# Mutating a nanobody against an Aureispira cytochrome c domain-containing protein

The starting design is a 119-residue nanobody (VHH) that uses its CDR loops and part of its framework to sit against a cytochrome c domain-containing protein from Aureispira. All structures and binding outcomes here are computed, not measured.

Target sequence: MNQTIRWVLLPAFLCLISCTSETTVADTPQPTAKVTSSIESKEGKKLFLQHCASCHNMNMVDDMTGPALYKVTERWSNKEDLIHFIQNPQELINNNHERAVKIAALWPSEMTAFPQLDSVAIEAILAFVDEKGAKNK

Starting binder: QVKLEESGGGLVQAGRSLRLSCAASEHPFSNSAMGWFRQAPGKERESVAVIILKGDTISYADSVKGRFTISRDNAKKTLYLQMNSLKPEDTAVYYCAAKDLRKPSGFSWGQGTQVTVSS

Predicted structure:
Amino acid sequence: MNQTIRWVLLPAFLCLISCTSETTVADTPQPTAKVTSSIESKEGKKLFLQHCASCHNMNMVDDMTGPALYKVTERWSNKEDLIHFIQNPQELINNNHERAVKIAALWPSEMTAFPQLDSVAIEAILAFVDEKGAKNK
Amino acid sequence: QVKLEESGGGLVQAGRSLRLSCAASEHPFSNSAMGWFRQAPGKERESVAVIILKGDTISYADSVKGRFTISRDNAKKTLYLQMNSLKPEDTAVYYCAAKDLRKPSGFSWGQGTQVTVSS
């Protein structure tokens, strides 16, 4: 009795084995994640100041014309909906998105649409929000 | 355009109660929110309690949960705010508001009623 059905999938080859050896760049500390995060925060700060700071407090913990933004991603069931809300709030409201409708009912000022901000730009903004809010909590 | 008129404000000692009423000129749209907002001197207007009429969803500000109760009487076209255990920080002008959630424009507002809570 045999159960051998493992055939047929051939990924040709890809042996693009970019096998970098373990001794790749020994004199580079592994701060890549930290450096990348710092760069995202600087771009996120610039974008926040350009688009968000007129209504959202820079300290992320106090309400202003709009809500305090510390931990805003935790208030959404998924980040993609938050990104779409920033790009086009009225679309989510018109589609009866539960979180978007609640925001529209609770806040007197309408949130402006930002269709020109792509997901990369918005993620940089959210990274800045998280960093700044963590310092001021 | 709905017209809103608040009543029931006044001066009250801390720990006591007030009931605010808001008479609406017409029934709200089914895709509407109604609520109470307040503005203290030098502060932005903030939500106190709102009802999202589709689904009857109620939300309260954290600072008033357990003390304030929003309710409505559709036959009378009236929104209520029962305010118990009042604190000096509840001192503000209280506004009734209605919003058609399908429109990108803002709320319809009443003229406001002053609530002053003395210690």

Numbering runs sequentially along each chain, with no antibody scheme. The binder's Ala33 (CDR1), Val50 and Ile52 (CDR2) cover a helical target patch made of Val101, Ala105 and Leu106. Its framework residues Phe37, Ser47 and Trp109 gather around target Leu106 and Pro108, while CDR3 reaches target Gln90, Ala104 and Glu110. Each trial mutates the baseline, meaning the best design so far, and is compared with it.

## Trial 1: A33V/L101V/F107M

Variant A33V/L101V/F107M is predicted to be a severely compromised binder. In the baseline, binder Ala33 and Phe107 rest on target Ala105, with Phe107 also meeting target Pro108. Binder Leu101 lies against target Ala104 and hydrogen-bonds through its backbone to target Gln90. The variant has no reliable pose, so the damage cannot be traced to any one contact.

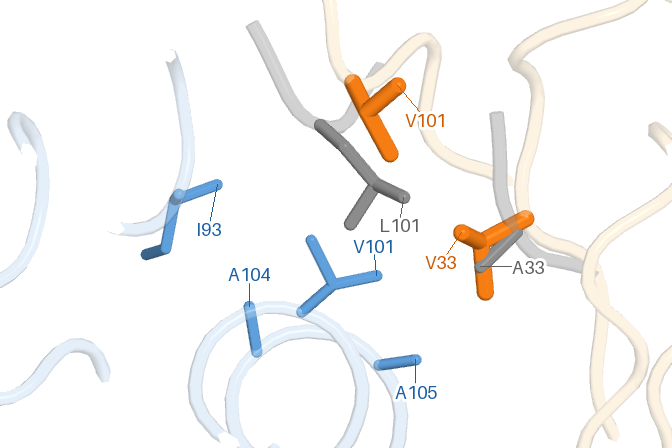
L101V and A33V laid onto the earlier pose, with old side chains gray, new ones orange, and target Ile93, Val101, Ala104 and Ala105 blue. In every panel, a dashed line is a polar contact in that particular model; only those that persist from model to model count as bonds in the text.

## Trial 2: V50A/L101V

Introduced into this binder, V50A/L101V is a major predicted setback, and its placement is uncertain. Alanine would trim the hydrophobic side chain covering target Ala105 and Leu106, while valine would shorten the reach toward target Ala104. Either could leave a gap.

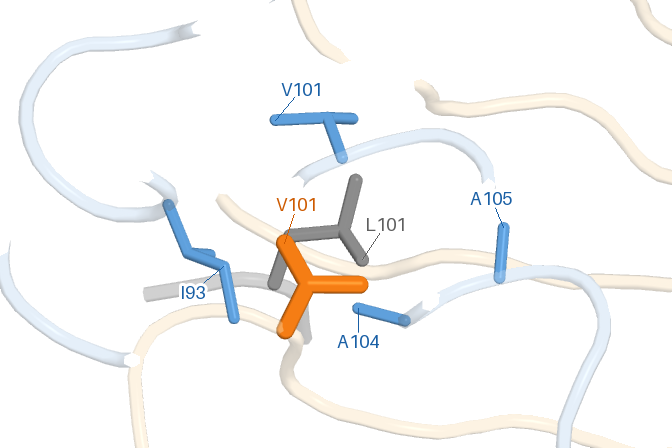
L101V beside target Ile93, Val101, Ala104 and Ala105.

## Trial 3: K99R/L101I

Adding K99R/L101I should make binding much weaker. Binder Lys99, in CDR3, touches target Ala104 and forms a salt bridge with target Glu110. Arginine keeps the charge and isoleucine keeps leucine's size, yet no dependable complex emerges. Exact shape may therefore matter at one or both positions.

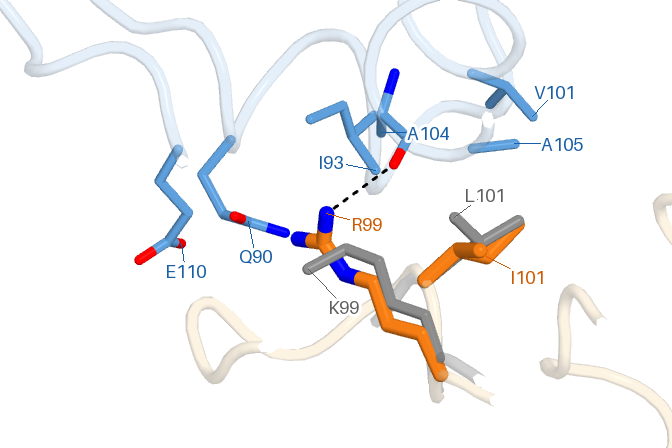
L101I and K99R with target Gln90, Ile93, Val101, Ala104, Ala105 and Glu110.

## Trial 4: L101I/S105D/F107Y

Were the binder to take on L101I/S105D/F107Y, the expected result would be a large loss of binding. There is no trustworthy pose to inspect. Binder Ser105 grazes target Glu110, so aspartate could be repelled there. However, every variant so far also replaces binder Leu101, making that the common suspect and leaving the tyrosine's effect unknown.

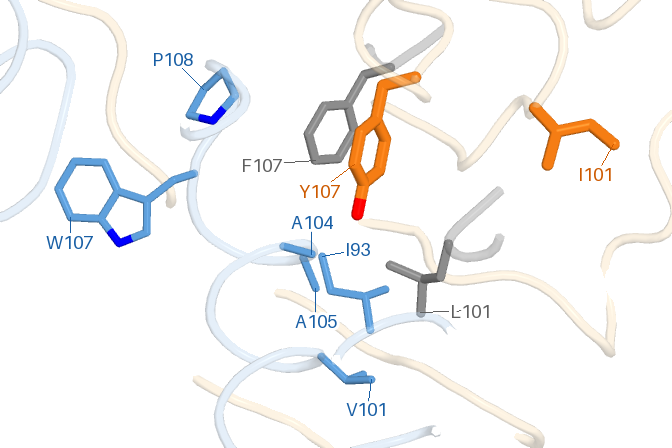
F107Y and L101I laid onto the earlier pose, with target Ile93, Val101, Ala104, Ala105, Trp107 and Pro108.

## Trial 5: K103Q

The modelled interface for K103Q is likely about as good as the baseline's. Binder Lys103, in CDR3, only brushes target Gln90, and glutamine similarly skims target Gln90 and Glu110. The charge here seems to contribute little, and the mutation is not kept.

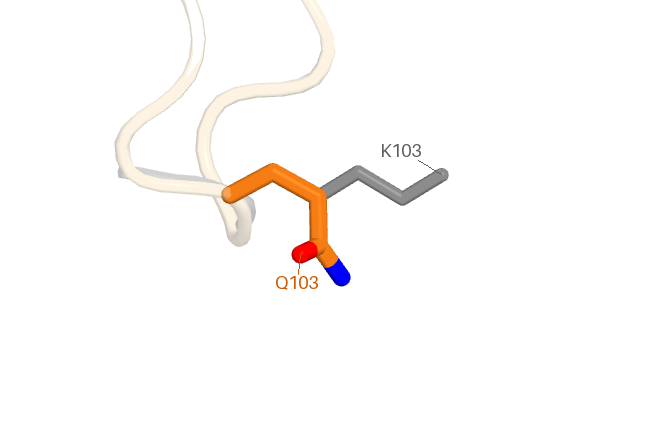
K103Q, with no target residue near enough to draw.

## Trial 6: S105N

The predicted binding outcome for S105N is a gain over the baseline. Where serine hardly reaches target Glu110, binder Asn105 makes a backbone hydrogen bond to it. Binder Glu44, in the framework, gains a hydrogen bond to target Thr65, and binder Phe107 shifts from target Ala105 to target Trp107. Since the bond at the mutated site uses the backbone, asparagine may help by adjusting the loop's shape. S105N is carried forward.

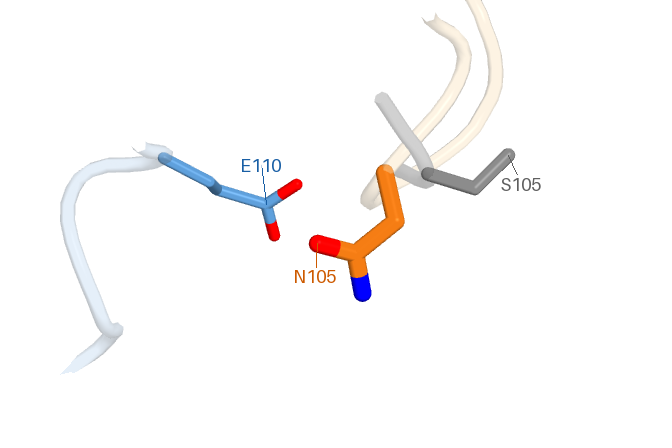
S105N next to target Glu110.

## Trial 7: S59T/L101Y/P104I

Variant S59T/L101Y/P104I behaves in the prediction as a far poorer binder, with no settled pose. Binder Ser59, in CDR2, is peripheral to target Lys102 and Leu106, but binder Leu101 and Pro104 sit directly against target Ala104 and Gln90. Larger side chains may not fit there, and losing proline could reshape CDR3.

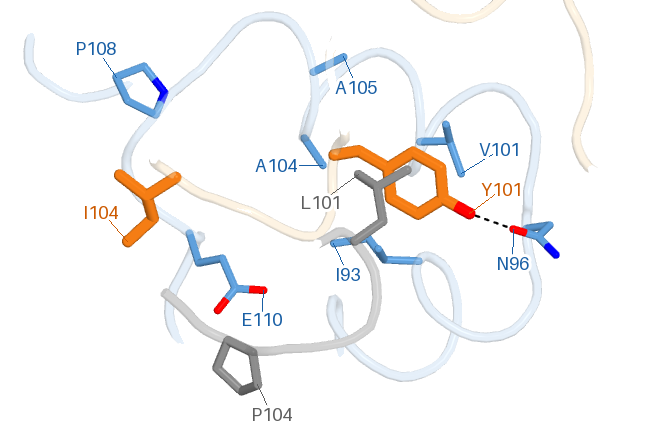
L101Y and P104I with target Ile93, Asn96, Val101, Ala104, Ala105, Pro108 and Glu110.

## Trial 8: I58T/R102S/N105R

Introduced together, I58T/R102S/N105R is a setback for predicted binding. Binder position 58 makes no lasting contact either way, and position 102 stays at the fringe of target Gln90 and Asn94. Binder Arg105 loses the backbone bond to target Glu110 and forms no salt bridge despite its opposite charge. Binder Glu44 also lets go of target Thr65, and binder Ile52 of target Ala105. N105R is a plausible cause, though it is not isolated.

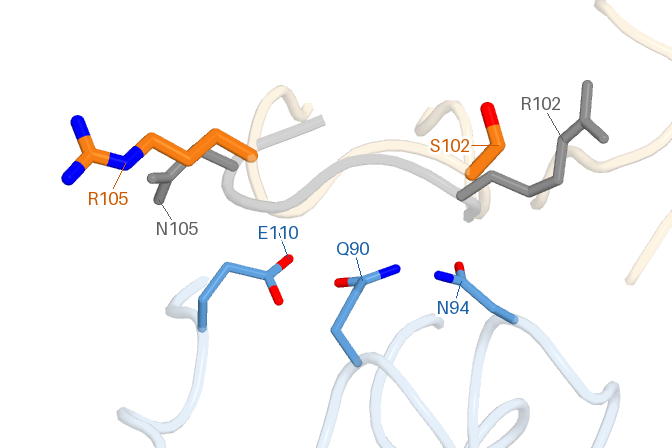
R102S and N105R with target Gln90, Asn94 and Glu110.

## Trial 9: R102P/K103E/N105L

Adding R102P/K103E/N105L is expected to weaken binding greatly. Proline restricts the CDR3 backbone, glutamate reverses a charge, and leucine puts a hydrophobic group near target Glu110. Any of these could upset the loop, but without a credible pose the contacts cannot say which.

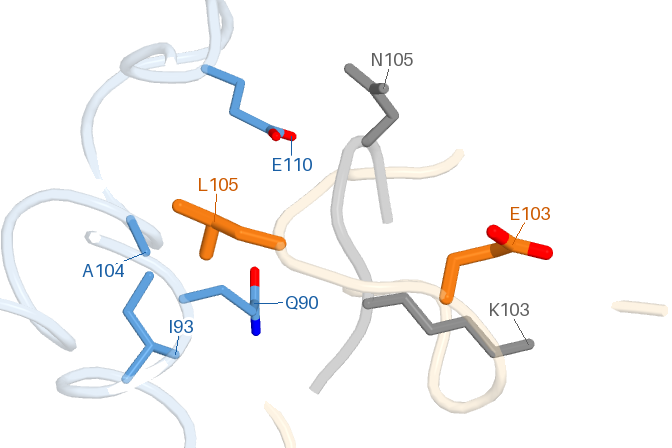
N105L and K103E laid onto the earlier pose, with target Gln90, Ile93, Ala104 and Glu110.

## Trial 10: F107M

Were the binder to take on F107M, the computed result would be a loss of binding. Binder Phe107 lies against target Trp107 and Pro108, whereas methionine keeps only the proline. Binder Glu44 loses its bond to target Thr65, although binder Lys99 gains one to the backbone of target Ala104. This single mutation suggests that an aromatic ring suits the spot better than a flexible chain.

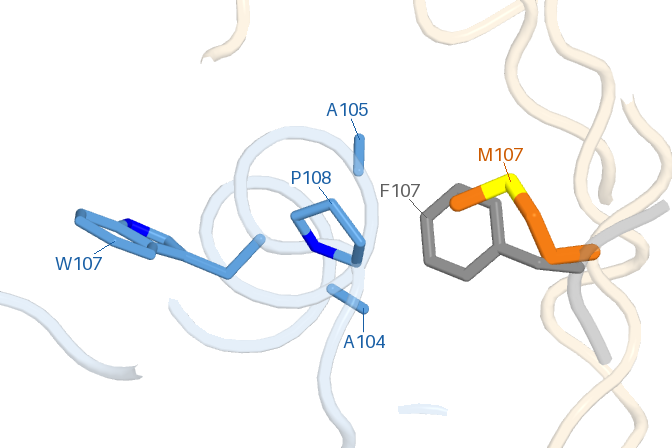
F107M among target Ala104, Ala105, Trp107 and Pro108.

## Trial 11: L101G/N105D

The modelled interface for L101G/N105D is likely far worse than the baseline's, and the binder cannot be placed with confidence. Glycine removes the side chain resting on target Ala104 and loosens the loop, while aspartate again brings negative charge toward target Glu110.

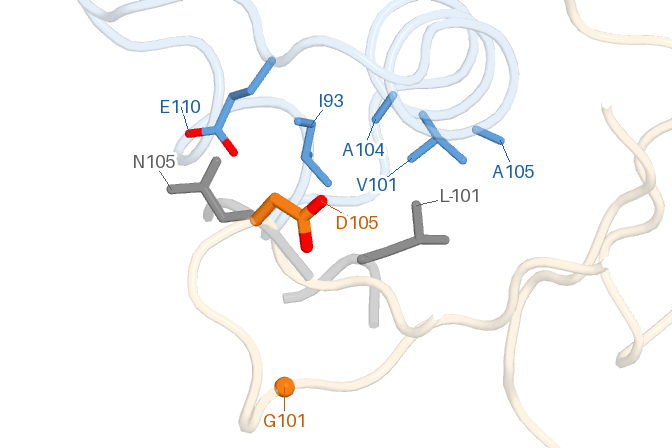
L101G and N105D laid onto the earlier pose, with target Ile93, Val101, Ala104, Ala105 and Glu110.

## Trial 12: F29S/P104A

Against the baseline, the predicted outcome for F29S/P104A is a gain. Binder position 29, in CDR1, has no steady contact before or after, and binder Ala104 touches target Gln90 more lightly than proline does.

Elsewhere, binder Lys99 gains a hydrogen bond to the backbone of target Ala104 and packs against target Glu110. Binder Glu44 trades its bond to target Thr65 for contact with target Met64. Binder Asn105 loses its bond to target Glu110, and binder Phe107 leaves target Trp107, so neither contact appears essential. Removing proline may let CDR3 resettle, but these mixed changes do not clearly explain the gain. Both mutations are kept.

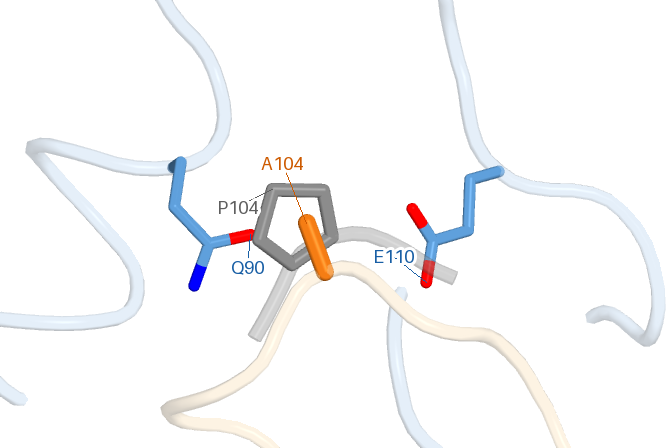
P104A with target Gln90 and Glu110.

## Trial 13: S59H/R102K/F107Y

Variant S59H/R102K/F107Y is predicted to be an improved binder. Binder His59 settles against target Lys102 and Leu106, which serine scarcely reaches. Binder Arg102 by now leans on target Asn94, and lysine keeps that contact while adding hydrogen bonds to that residue's backbone and to target Asn96. Binder Tyr107 gives up target Pro108 but stays on target Ala105 and bonds to its backbone, presumably through the new hydroxyl.

Binder Ser47 also regains a hydrogen bond to the backbone of target Leu106, while binder Phe37 and Lys99 lose packing against target Leu106 and Glu110, respectively. Each mutated site gains something, so none takes sole credit. All three join the baseline.

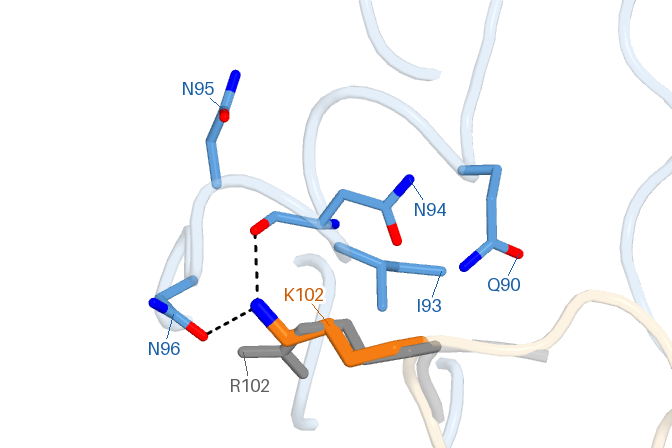
R102K with target Gln90, Ile93, Asn94, Asn95 and Asn96.

## Trial 14: H59S/K102S/G106S

Introduced into this baseline, H59S/K102S/G106S is a severe predicted setback. Serines at binder positions 59 and 102 seem too short to keep the packing and hydrogen bonds just gained. Binder Gly106, in CDR3, bonds through its backbone to target Glu110, whereas serine there holds no steady contact. Binder Ser47 and Lys99 also lose their bonds to the target backbone, suggesting that the disturbance spreads.

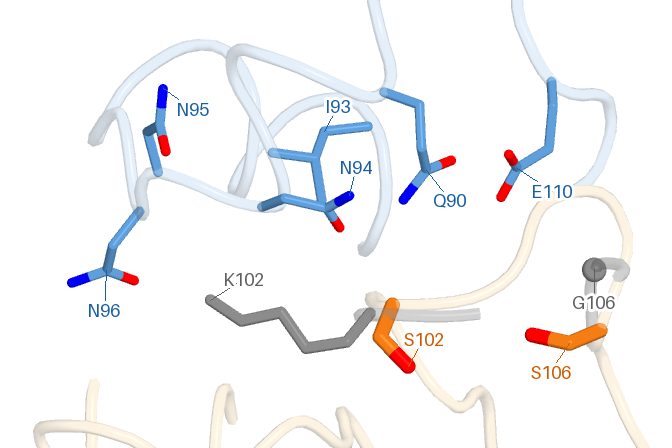
K102S and G106S with target Gln90, Ile93, Asn94, Asn95, Asn96 and Glu110.

## Trial 15: I52W/A104H

Adding I52W/A104H should make modelled binding much weaker. Binder Ile52 spans target Val101 and Ala105, but tryptophan holds only the valine. Binder position 104 contacts target Gln90 as either alanine or histidine. Binder Ser47 comes away from target Leu106, and binder Lys99 loses its bond to target Ala104. Extra bulk at either site may be levering the binder off the helix.

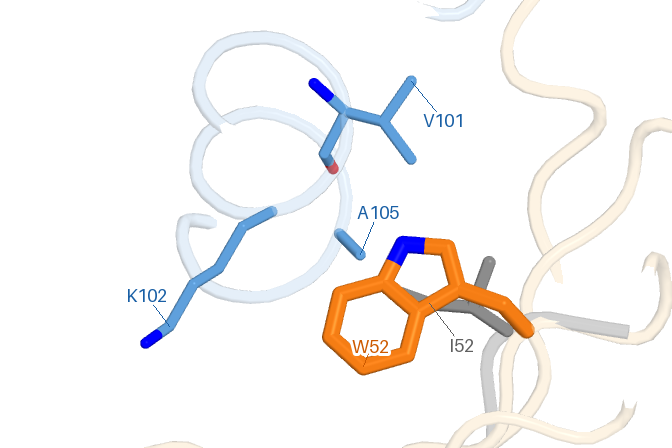
I52W against target Val101, Lys102 and Ala105.

## Trial 16: I52K/G106P

Were the binder to take on I52K/G106P, the predicted result would be a large loss of binding, with no convincing pose. Lysine would put a charge on a hydrophobic patch near target Lys102. Proline would stiffen CDR3 and remove the backbone NH that glycine probably offers to target Glu110.

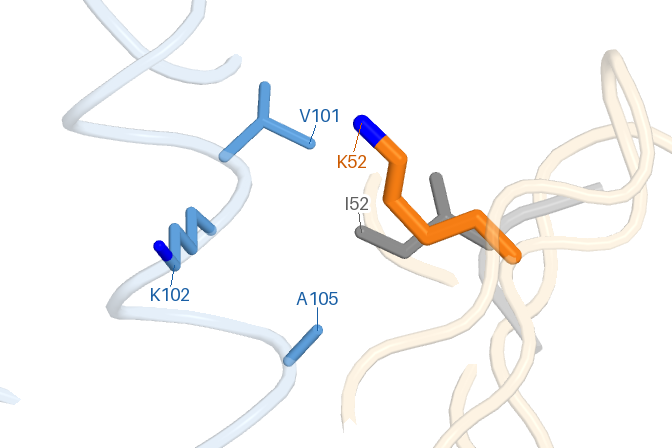
I52K near target Val101, Lys102 and Ala105.

## Trial 17: K54G/G106S/Y107T

The computed interface for K54G/G106S/Y107T is likely worse than the baseline's. Binder position 54, in CDR2, loses its contact with target Asn96, and position 106 again loses its bond to target Glu110. Binder Thr107 merely grazes target Pro108, giving up tyrosine's hold on target Ala105. Binder Ser47 and His59 each lose an interaction with target Leu106. Binder Asn105 recovers its backbone bond to target Glu110, which apparently does not compensate.

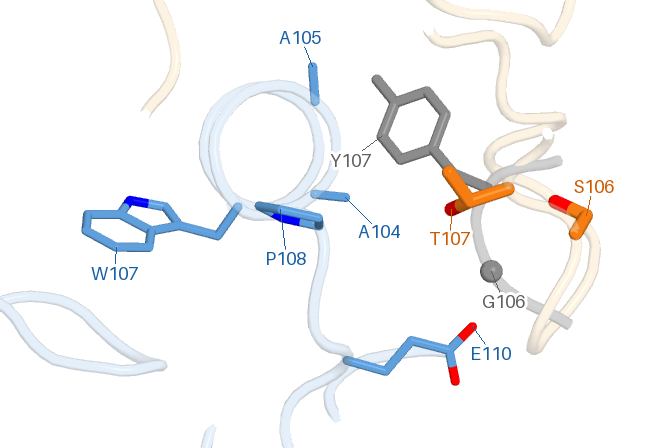
Y107T and G106S with target Ala104, Ala105, Trp107, Pro108 and Glu110.

## The final design

The overall best is the trial 13 design, carrying F29S/S59H/R102K/P104A/S105N/F107Y. It is predicted to bind far better than the start, and its interface is modelled with confidence.

Final binder: QVKLEESGGGLVQAGRSLRLSCAASEHPSSNSAMGWFRQAPGKERESVAVIILKGDTIHYADSVKGRFTISRDNAKKTLYLQMNSLKPEDTAVYYCAAKDLKKANGYSWGQGTQVTVSS

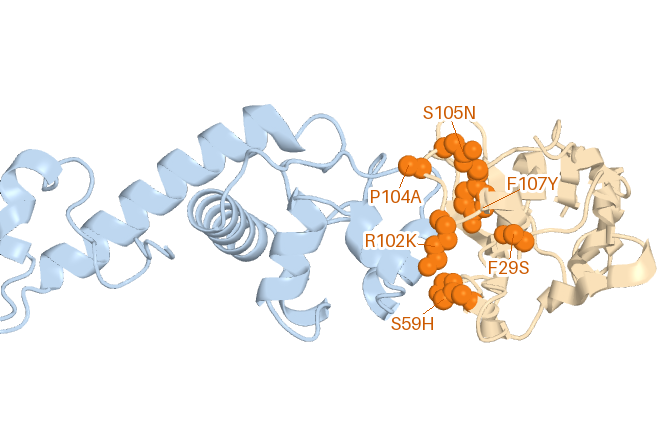
The whole final complex, with the target pale blue, the binder pale orange and side chains that differ from the start as orange spheres.

## What this target wants from a binder

The predictions favor compact hydrophobic side chains over target Val101, Ala105 and Leu106, supplied by binder Ala33, Val50 and Ile52. Around them, binder Ser47 and His59 hold target Leu106, and framework Phe37 and Trp109 cover target Pro108.

In the binder's CDR3, they favor Lys99 for the salt bridge to target Glu110, Leu101 against target Ala104, and Lys102 for reaching target Asn94 and Asn96. Binder position 107 does best with an aromatic ring, and tyrosine adds a bond to the target backbone. Binder Ala104, Asn105 and Gly106 seem to matter largely through loop shape.

The predictions argue against replacing binder Leu101 or Gly106, putting bulk or charge at position 52, shortening position 102 to serine, or placing an acid near target Glu110. Those warnings all come from combined mutations, so they are less certain than the two isolated effects: the predicted gain from S105N and the predicted loss from F107M.